User: The target is a carrier domain-containing protein from Cyanophyceae.

Target sequence: MIVKKNQNIGQQIRQFILEEFPQANERSLGENETFLGSDIVDSLGIVKLMTFVETEFGITVEDEDLQPENFQSIASLSEFVKTKLAQK

Starting nanobody: QLQLQESGPGLVKPSETLSLTCTVSGGSGLHWGLLWGWIRQPPGKGLEWIGHIDVLGLTYYEPSLENRVTISVDTSKNQFSLKLSSVTAADTAVYYCARLDALTDTEHRGQGTLVTVSS

Structure prediction before any mutation:
């Protein structure tokens, strides 16, 4: 499905994480809680998350974007996506 | 054209640190789907995953080894490395480095290098 027009970016990212990574539900993952380097989202999970972000929001993650601060949490990823969308 | 080549000592004494380097040549492009890892095959046994590192610098290790293993990257040299501390004879194996492209589900593996742990 294409982007849900009535949900904010952070809510869409949260929804995906909770659906794809059941342990995120068990931990009640916060908006600013770091999921990098945890057992919630592993390396394949990062690939799934970035694929979701590119396809759902129609953005491209470039080599220079590959910095941990862009992908640490729901909040940081949401801000990253907003930044990329503004550049489209 | 993408090539991975293992290098390092083939003989390591018990209790010392096994240290290997993988040199990556050919191929192009860094993207978020790339993973770099180490695998080993002990004599007469199947392949065992040791761990890998992703484009964000995060490392993931086999739980039974994670106390003893470190994987790191030197991007200026197109190299990544394996250090396995406190080795025993059980660590004798052929060690392979590999790059996985998770977007295309493809793997490139080096030729392997035998490391023997012996007095």
């Amino acid at each position: 499905m294409i982007v849900k027009k009535n949900q904010n970016i952070g809510q869409q990212i949260r929804q995906f994480i909770l659906e794809e990574f059941p342990q995120a539900n068990e931990r009640s993952l916060g908006e600013n809680e770091t999921f990098l380097g945890s057992d919630i989202v592993d390396s394949l999970g990062i690939v799934k998350l970035m694929t979701f972000v590119e396809t759902e929001f129609g953005i491209t993650v470039e080599d220079e974007d590959l910095q941990p601060e862009n992908f640490q949490s729901i909040a940081s990823l949401s801000e990253f996506v907003k930044t990329k969308l503004a550049q489209k | 054209q993408l090539q991975l080549q293992e290098s390092g000592p083939g003989l390591v004494k018990p209790s010392e640190t096994l240290s290997l380097t993988c040199t990556v040549s050919g191929g192009s492009g860094l993207h978020w789907g790339l993973l770099w890892g180490w695998i080993r095959q002990p004599p007469g046994k199947g392949l065992e995953w040791i761990g890998h590192i992703d484009v964000l610098g995060l490392t993931y290790y086999e739980p039974s080894l994670e106390n003893r293993v470190t994987i790191s990257v030197d991007t200026s040299k197109n190299q990544f490395s394996l250090k396995l501390s406190s080795v025993t004879a059980a660590d004798t194996a052929v060690y392979y480095c590999a790059r996985l492209d998770a977007l295309t589900d493809t793997e490139h593996r080096g030729q392997g290098t035998l490391v023997t742990v012996s007095s």

Expert: All structures and outcomes here are computed predictions, with no experimental check.

User: Numbering each chain sequentially, what do the binder mutations L30D and L56D do?

Expert: They are predicted to impair binding. Binder Leu30 rests on target Leu66, and binder Leu56 sits among target Leu36, Met50, Leu66, Gln67 and Phe71. The candidate has no reliable pose, plausibly because burying a charge in this greasy patch is costly.

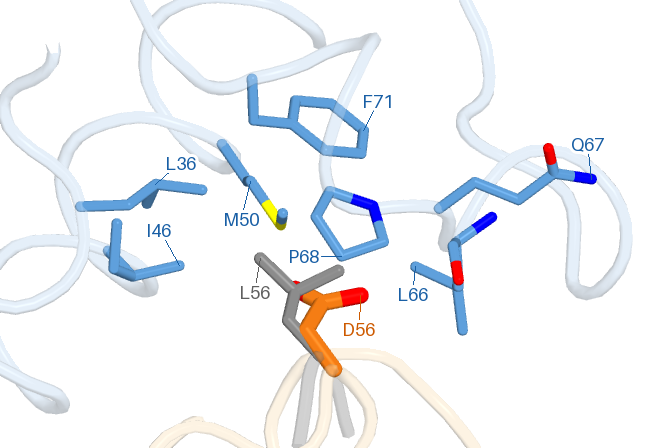
L56D on the earlier pose, with the old side chain gray, the new orange, and target residues including Met50 and Phe71 blue. Dashes in these pictures mark polar contacts in a single prediction; some don't hold up in repeat predictions, and the text doesn't count them.

User: What about L30N with L56M?

Expert: Expected affinity is about unchanged, so the start remains the running best. Binder Asn30 only grazes target Asp63, while Met56 keeps target Leu66 and Phe71. Methionine's hydrophobicity may make the reduced contact tolerable.

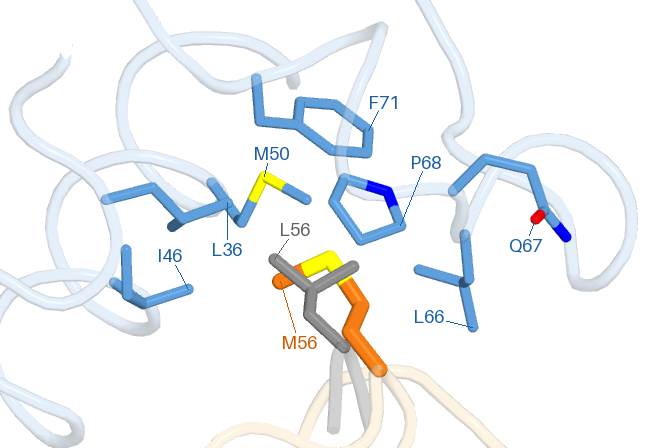
L56M beside target Leu36, Leu66 and Phe71.

User: And L30I with Y60L?

Expert: Predicted binding stays much the same, and neither is kept. Binder Ile30 brushes target Asp63 and Leu66. In CDR2, Tyr60 lies against target Asp42 and Ser43, whereas Leu60 meets Asp42 and Leu44, perhaps an even trade.

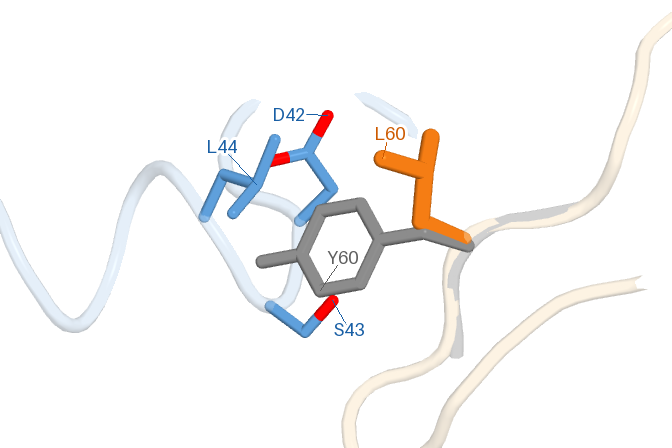
Y60L near target Asp42, Ser43 and Leu44, with the old binder laid onto the new pose.

User: How do H52F and L58A fare?

Expert: This candidate is expected to reduce affinity. Binder His52 hydrogen-bonds to target Ser43, and Leu58 touches target Leu36. Phenylalanine cannot make that bond and alanine has less reach, though without a dependable pose either explanation is tentative.

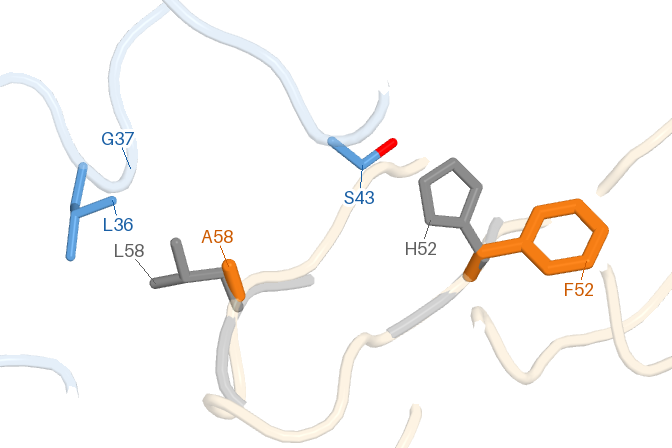
L58A and H52F on the earlier pose, near target Leu36 and Ser43.

User: What happens with H31K and Y60A?

Expert: The pair is predicted to impair binding. Binder His31 only skims target Asp63 and Leu66, while Ala60 removes the ring lying against target Asp42 and Ser43. That loss may matter, but the new pose is uncertain.

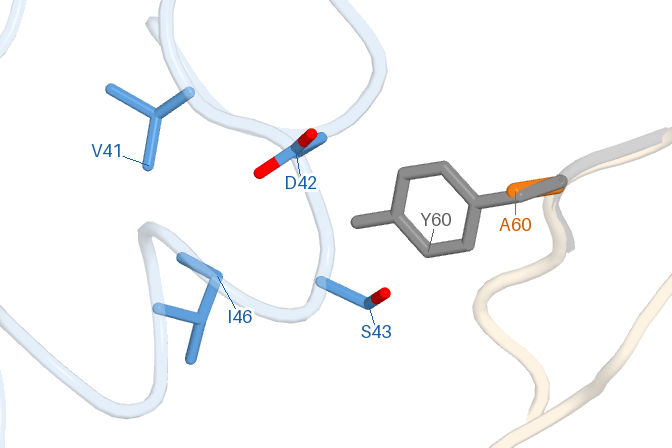
Y60A on the earlier pose, beside target Asp42 and Ser43.

User: And H31V with V55L?

Expert: Reduced affinity is expected. Binder Val55 already touches target Leu66, so a longer leucine might crowd it. No trustworthy pose emerges to show what either replacement does.

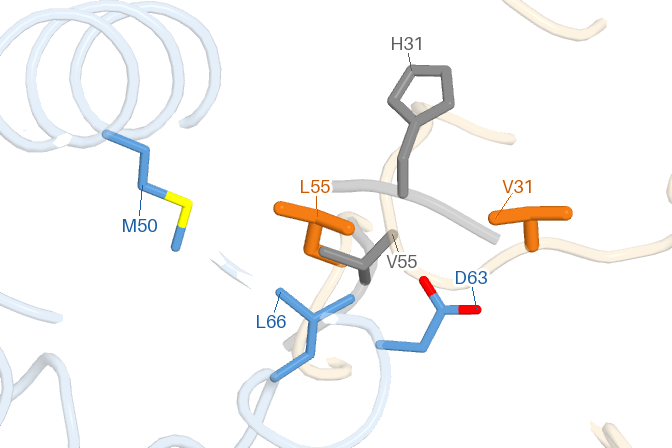
H31V and V55L on the earlier pose, near target Asp63 and Leu66.

User: What about G33A with V55A?

Expert: They are predicted to improve binding greatly, making this the running best. Binder Ala33 grazes target Val47, as glycine does, and Ala55 eases away from target Leu66. Binder Trp32 gains contact with that leucine as Leu30 loses it, and binder His31 settles against target Asp63. The loops may seat better, but neither mutation can be credited alone.

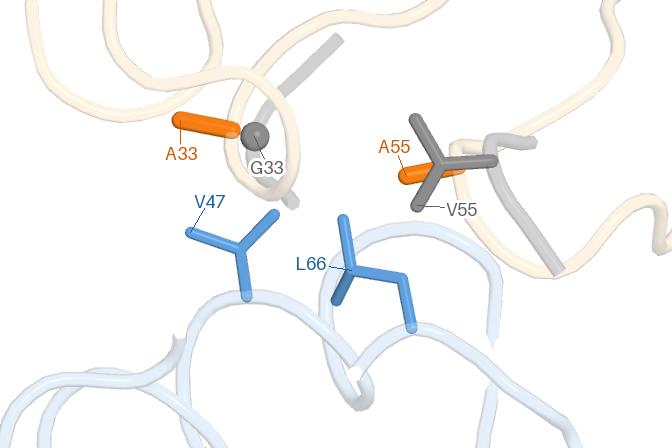
V55A and G33A with target Val47 and Leu66.

User: How do L30R and W32Y compare with that?

Expert: They are expected to enhance affinity, and both carry forward. In CDR1, Leu30 has no steady partner, whereas Arg30 forms a salt bridge with target Glu54. Like tryptophan, binder Tyr32 covers target Val47, Met50, Val61 and Leu66 and hydrogen-bonds to Glu54, but it adds a bond to target Thr51. The pair seems suited to a hydrophobic patch with a polar, acidic rim.

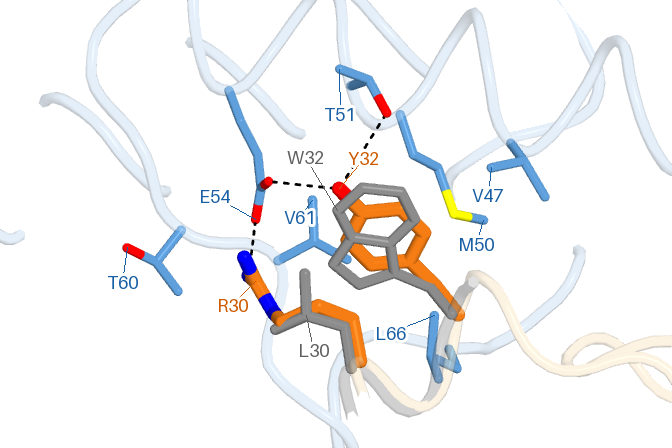
W32Y and L30R with target Met50, Thr51 and Glu54.

User: What do Y32Q and D54L do?

Expert: A sharp reduction in affinity is expected. Glutamine removes the binder's ring from target Val47 and Met50, while Leu54 puts a hydrophobe where aspartate skims target Ser43. Either could hurt, and the candidate cannot be placed reliably.

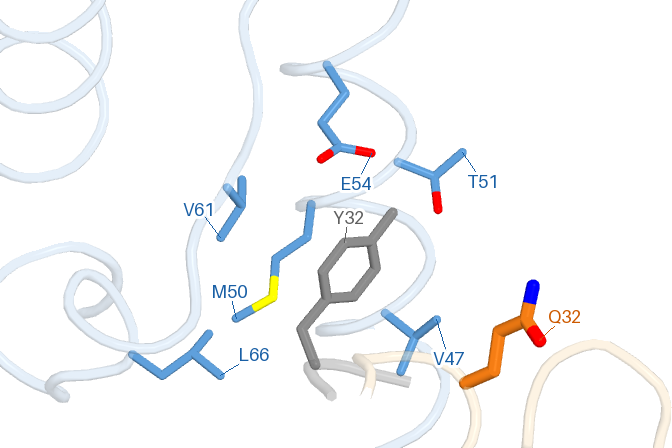
Y32Q on the earlier pose, facing target Val47, Met50 and Glu54.

User: And Y32R with L56F?

Expert: These are predicted to impair binding severely. Binder Arg32 makes a salt bridge with target Glu54 but loses target Val47, Val61 and the Thr51 bond. Binder Phe56 gains target Ile46 and Pro68 while leaving Leu36. The new contacts apparently cannot make up for the old fit.

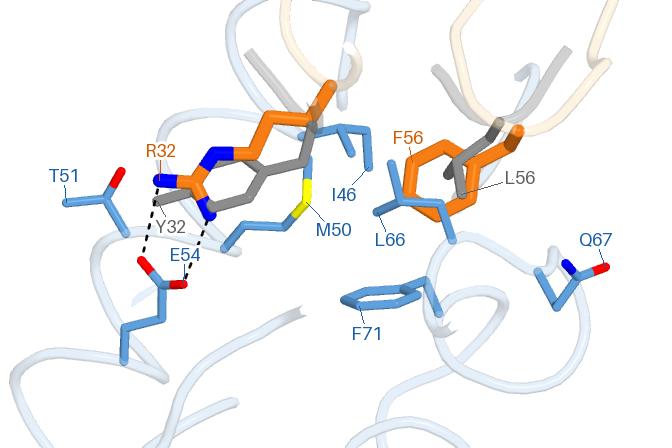
L56F and Y32R with target Met50, Glu54 and Phe71.

User: How about Y32F with A55V?

Expert: This candidate is expected to reduce affinity. Binder Phe32 keeps the ring's packing but, lacking a hydroxyl, loses the bonds to target Thr51 and Glu54. Binder Val55 again presses on target Leu66. The lost bonds are a plausible cause, though the added bulk may contribute.

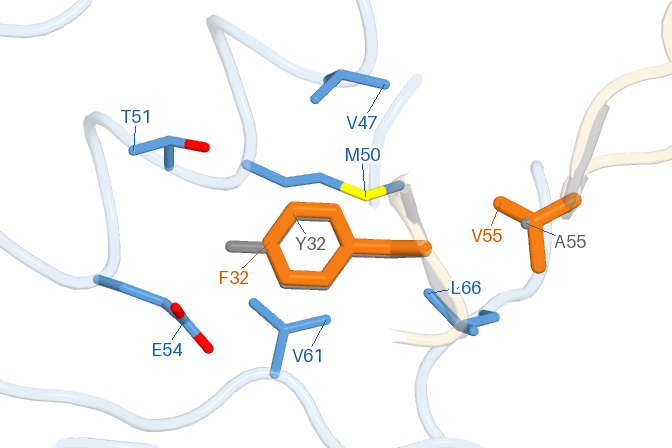
Y32F and A55V near target Thr51, Glu54 and Leu66.

User: What comes of R30Y and L56I?

Expert: Impaired binding is predicted. Binder Tyr30 lies against target Asp63, giving up the salt bridge, and binder His31 loses its packing. Ile56 trades target Met50 for Ile46, so both lost charge and altered branching may matter.

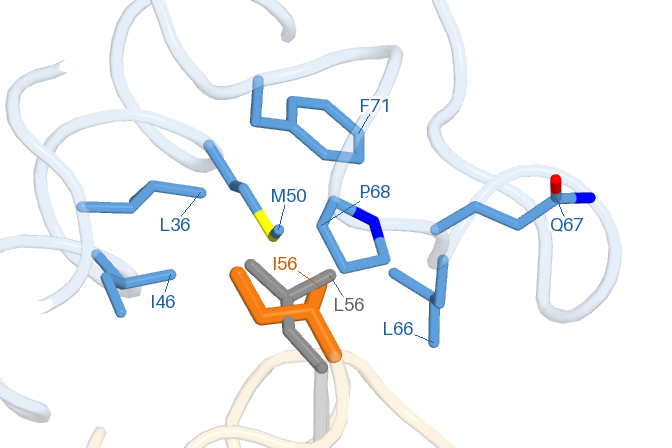
L56I among target Leu36, Ile46, Met50 and Phe71.

User: And D54N?

Expert: It is predicted to improve binding and joins the running best. Binder Asp54 only brushes target Ser43, whereas Asn54 hydrogen-bonds to it. A neutral amide probably costs less to bury than a carboxylate. Elsewhere, binder Arg30 bonds to the backbone of target Val61, and binder His52 and Leu56 gain packing against target Ser43 and Ile46, respectively.

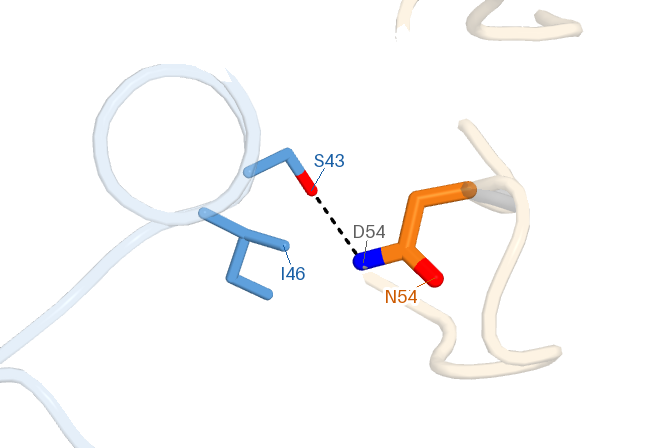
D54N beside target Ser43 and Ile46.

User: What about H52L with A102T?

Expert: Together they are expected to reduce affinity greatly. Binder Leu52 loses histidine's bond to target Ser43 and finds no stable partner. In CDR3, Thr102 touches target Val47 just as alanine does. Binder Tyr32 also loses its bond to target Thr51, so missing polar contacts may explain the drop.

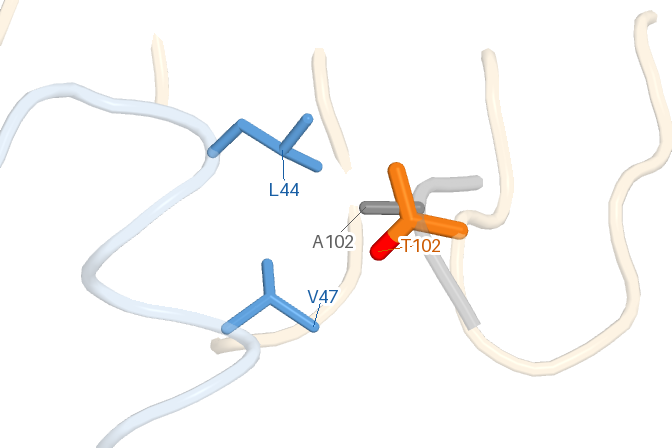
A102T next to target Leu44 and Val47.

User: How do L58V and Y60T fare?

Expert: They are predicted to impair binding badly. Binder Val58 keeps target Leu36 and adds Gly37, Asp42 and Ser43, while Thr60 bonds to target Ser43, which tyrosine now only skims. Binder Asn54 shifts its bond to that serine's backbone, and Tyr32 loses its bond to target Thr51. These mixed changes do not readily explain so large a drop.

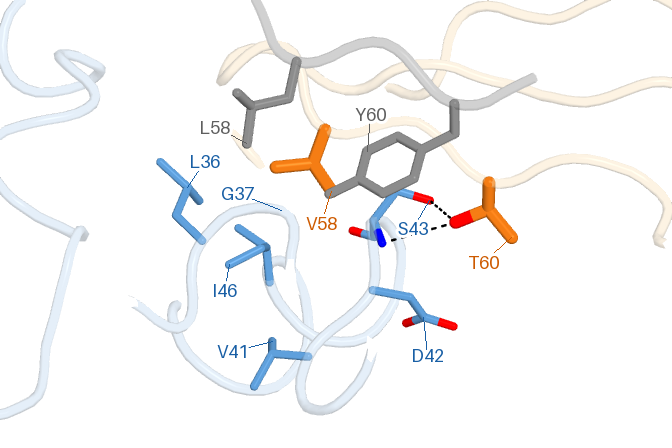
L58V and Y60T near target Leu36, Asp42 and Ser43.

User: And H31K with H52Q?

Expert: Expected affinity is greatly reduced. Binder Lys31 preserves the contacts with target Asp63 and Leu66, but Gln52 scarcely reaches target Ser43. Both binder positions 52 and 54 lose their bonds to that serine, a likely source of the damage.

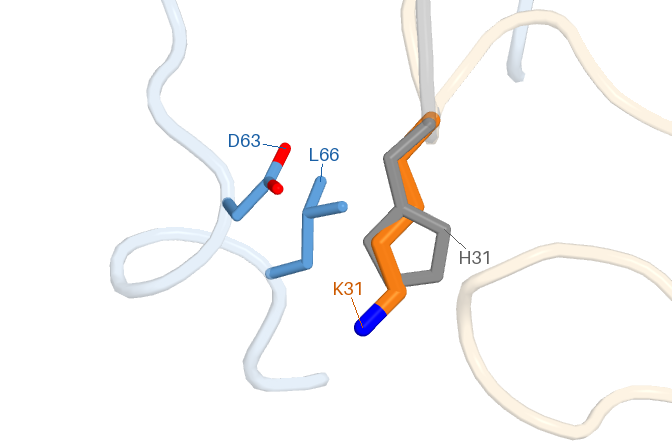
H31K beside target Asp63 and Leu66.

User: What do Y60V and A102G do?

Expert: Strongly impaired binding is predicted. Binder Val60 retains only a light touch on target Ser43, and Gly102 lacks the methyl that meets target Val47. Binder Asn54 switches to the serine's backbone and Leu56 leaves target Leu36, suggesting that trimming these side chains disturbs others.

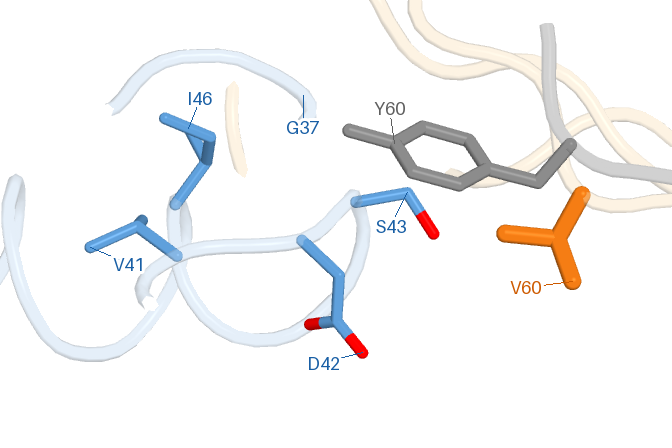
Y60V near target Val41, Asp42 and Ser43.

User: How about Y32T with L35Y?

Expert: This candidate is expected to reduce affinity steeply. Binder Thr32 is probably too short to span tyrosine's patch, and Tyr35 adds bulk where leucine meets target Ser43. No reliable pose is available to test either idea.

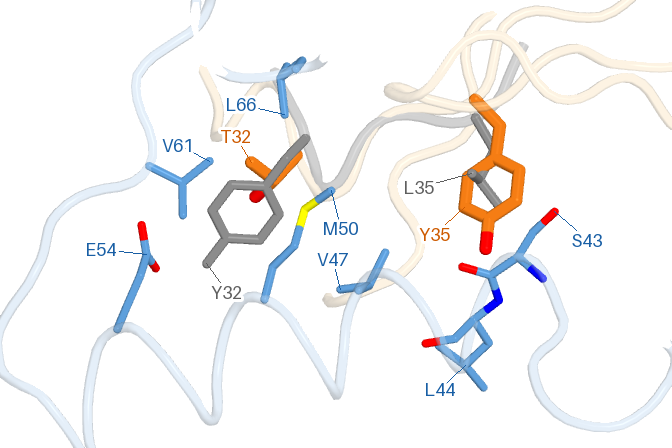
Y32T and L35Y on the earlier design's site, with target Ser43, Val47 and Glu54.

User: Which candidate ranks best overall, and what does this target want from a binder?

Expert: The best carries L30R, W32Y, G33A, D54N and V55A. It has a confidently modelled interface and is predicted to bind far better than the start.

Its sequence: QLQLQESGPGLVKPSETLSLTCTVSGGSGRHYALLWGWIRQPPGKGLEWIGHINALGLTYYEPSLENRVTISVDTSKNQFSLKLSSVTAADTAVYYCARLDALTDTEHRGQGTLVTVSS

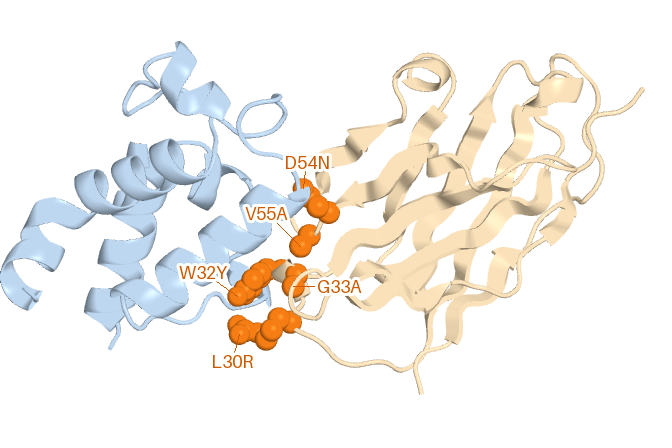
The whole complex, with the target pale blue, the binder pale orange and side chains that differ from the start as orange spheres.

The predictions favor two binder anchors. Tyr32 lays its ring over target Val47, Met50, Val61 and Leu66 while bonding to Thr51 and Glu54. Leu56 fills the neighboring hydrophobic patch around target Leu36 and Phe71, where methionine also appears tolerable.

Around these, they favor a positive binder Arg30 facing target Glu54, and polar His52 and neutral Asn54 bonding to target Ser43. Alanines at binder positions 33 and 55 are favored as a pair. Supporting contacts come from binder His31 on target Asp63 and Leu66, Leu35 on target Ser43, Leu58 on target Leu36, and Ala102 and Leu103 on target Val47.

They disfavor candidates that remove binder Tyr32's ring or hydroxyl, put aspartate at 56, enlarge 55, replace His52, or substantially shrink 58 or 60. Only D54N is assessed alone, so the other preferences are inferred from paired mutations.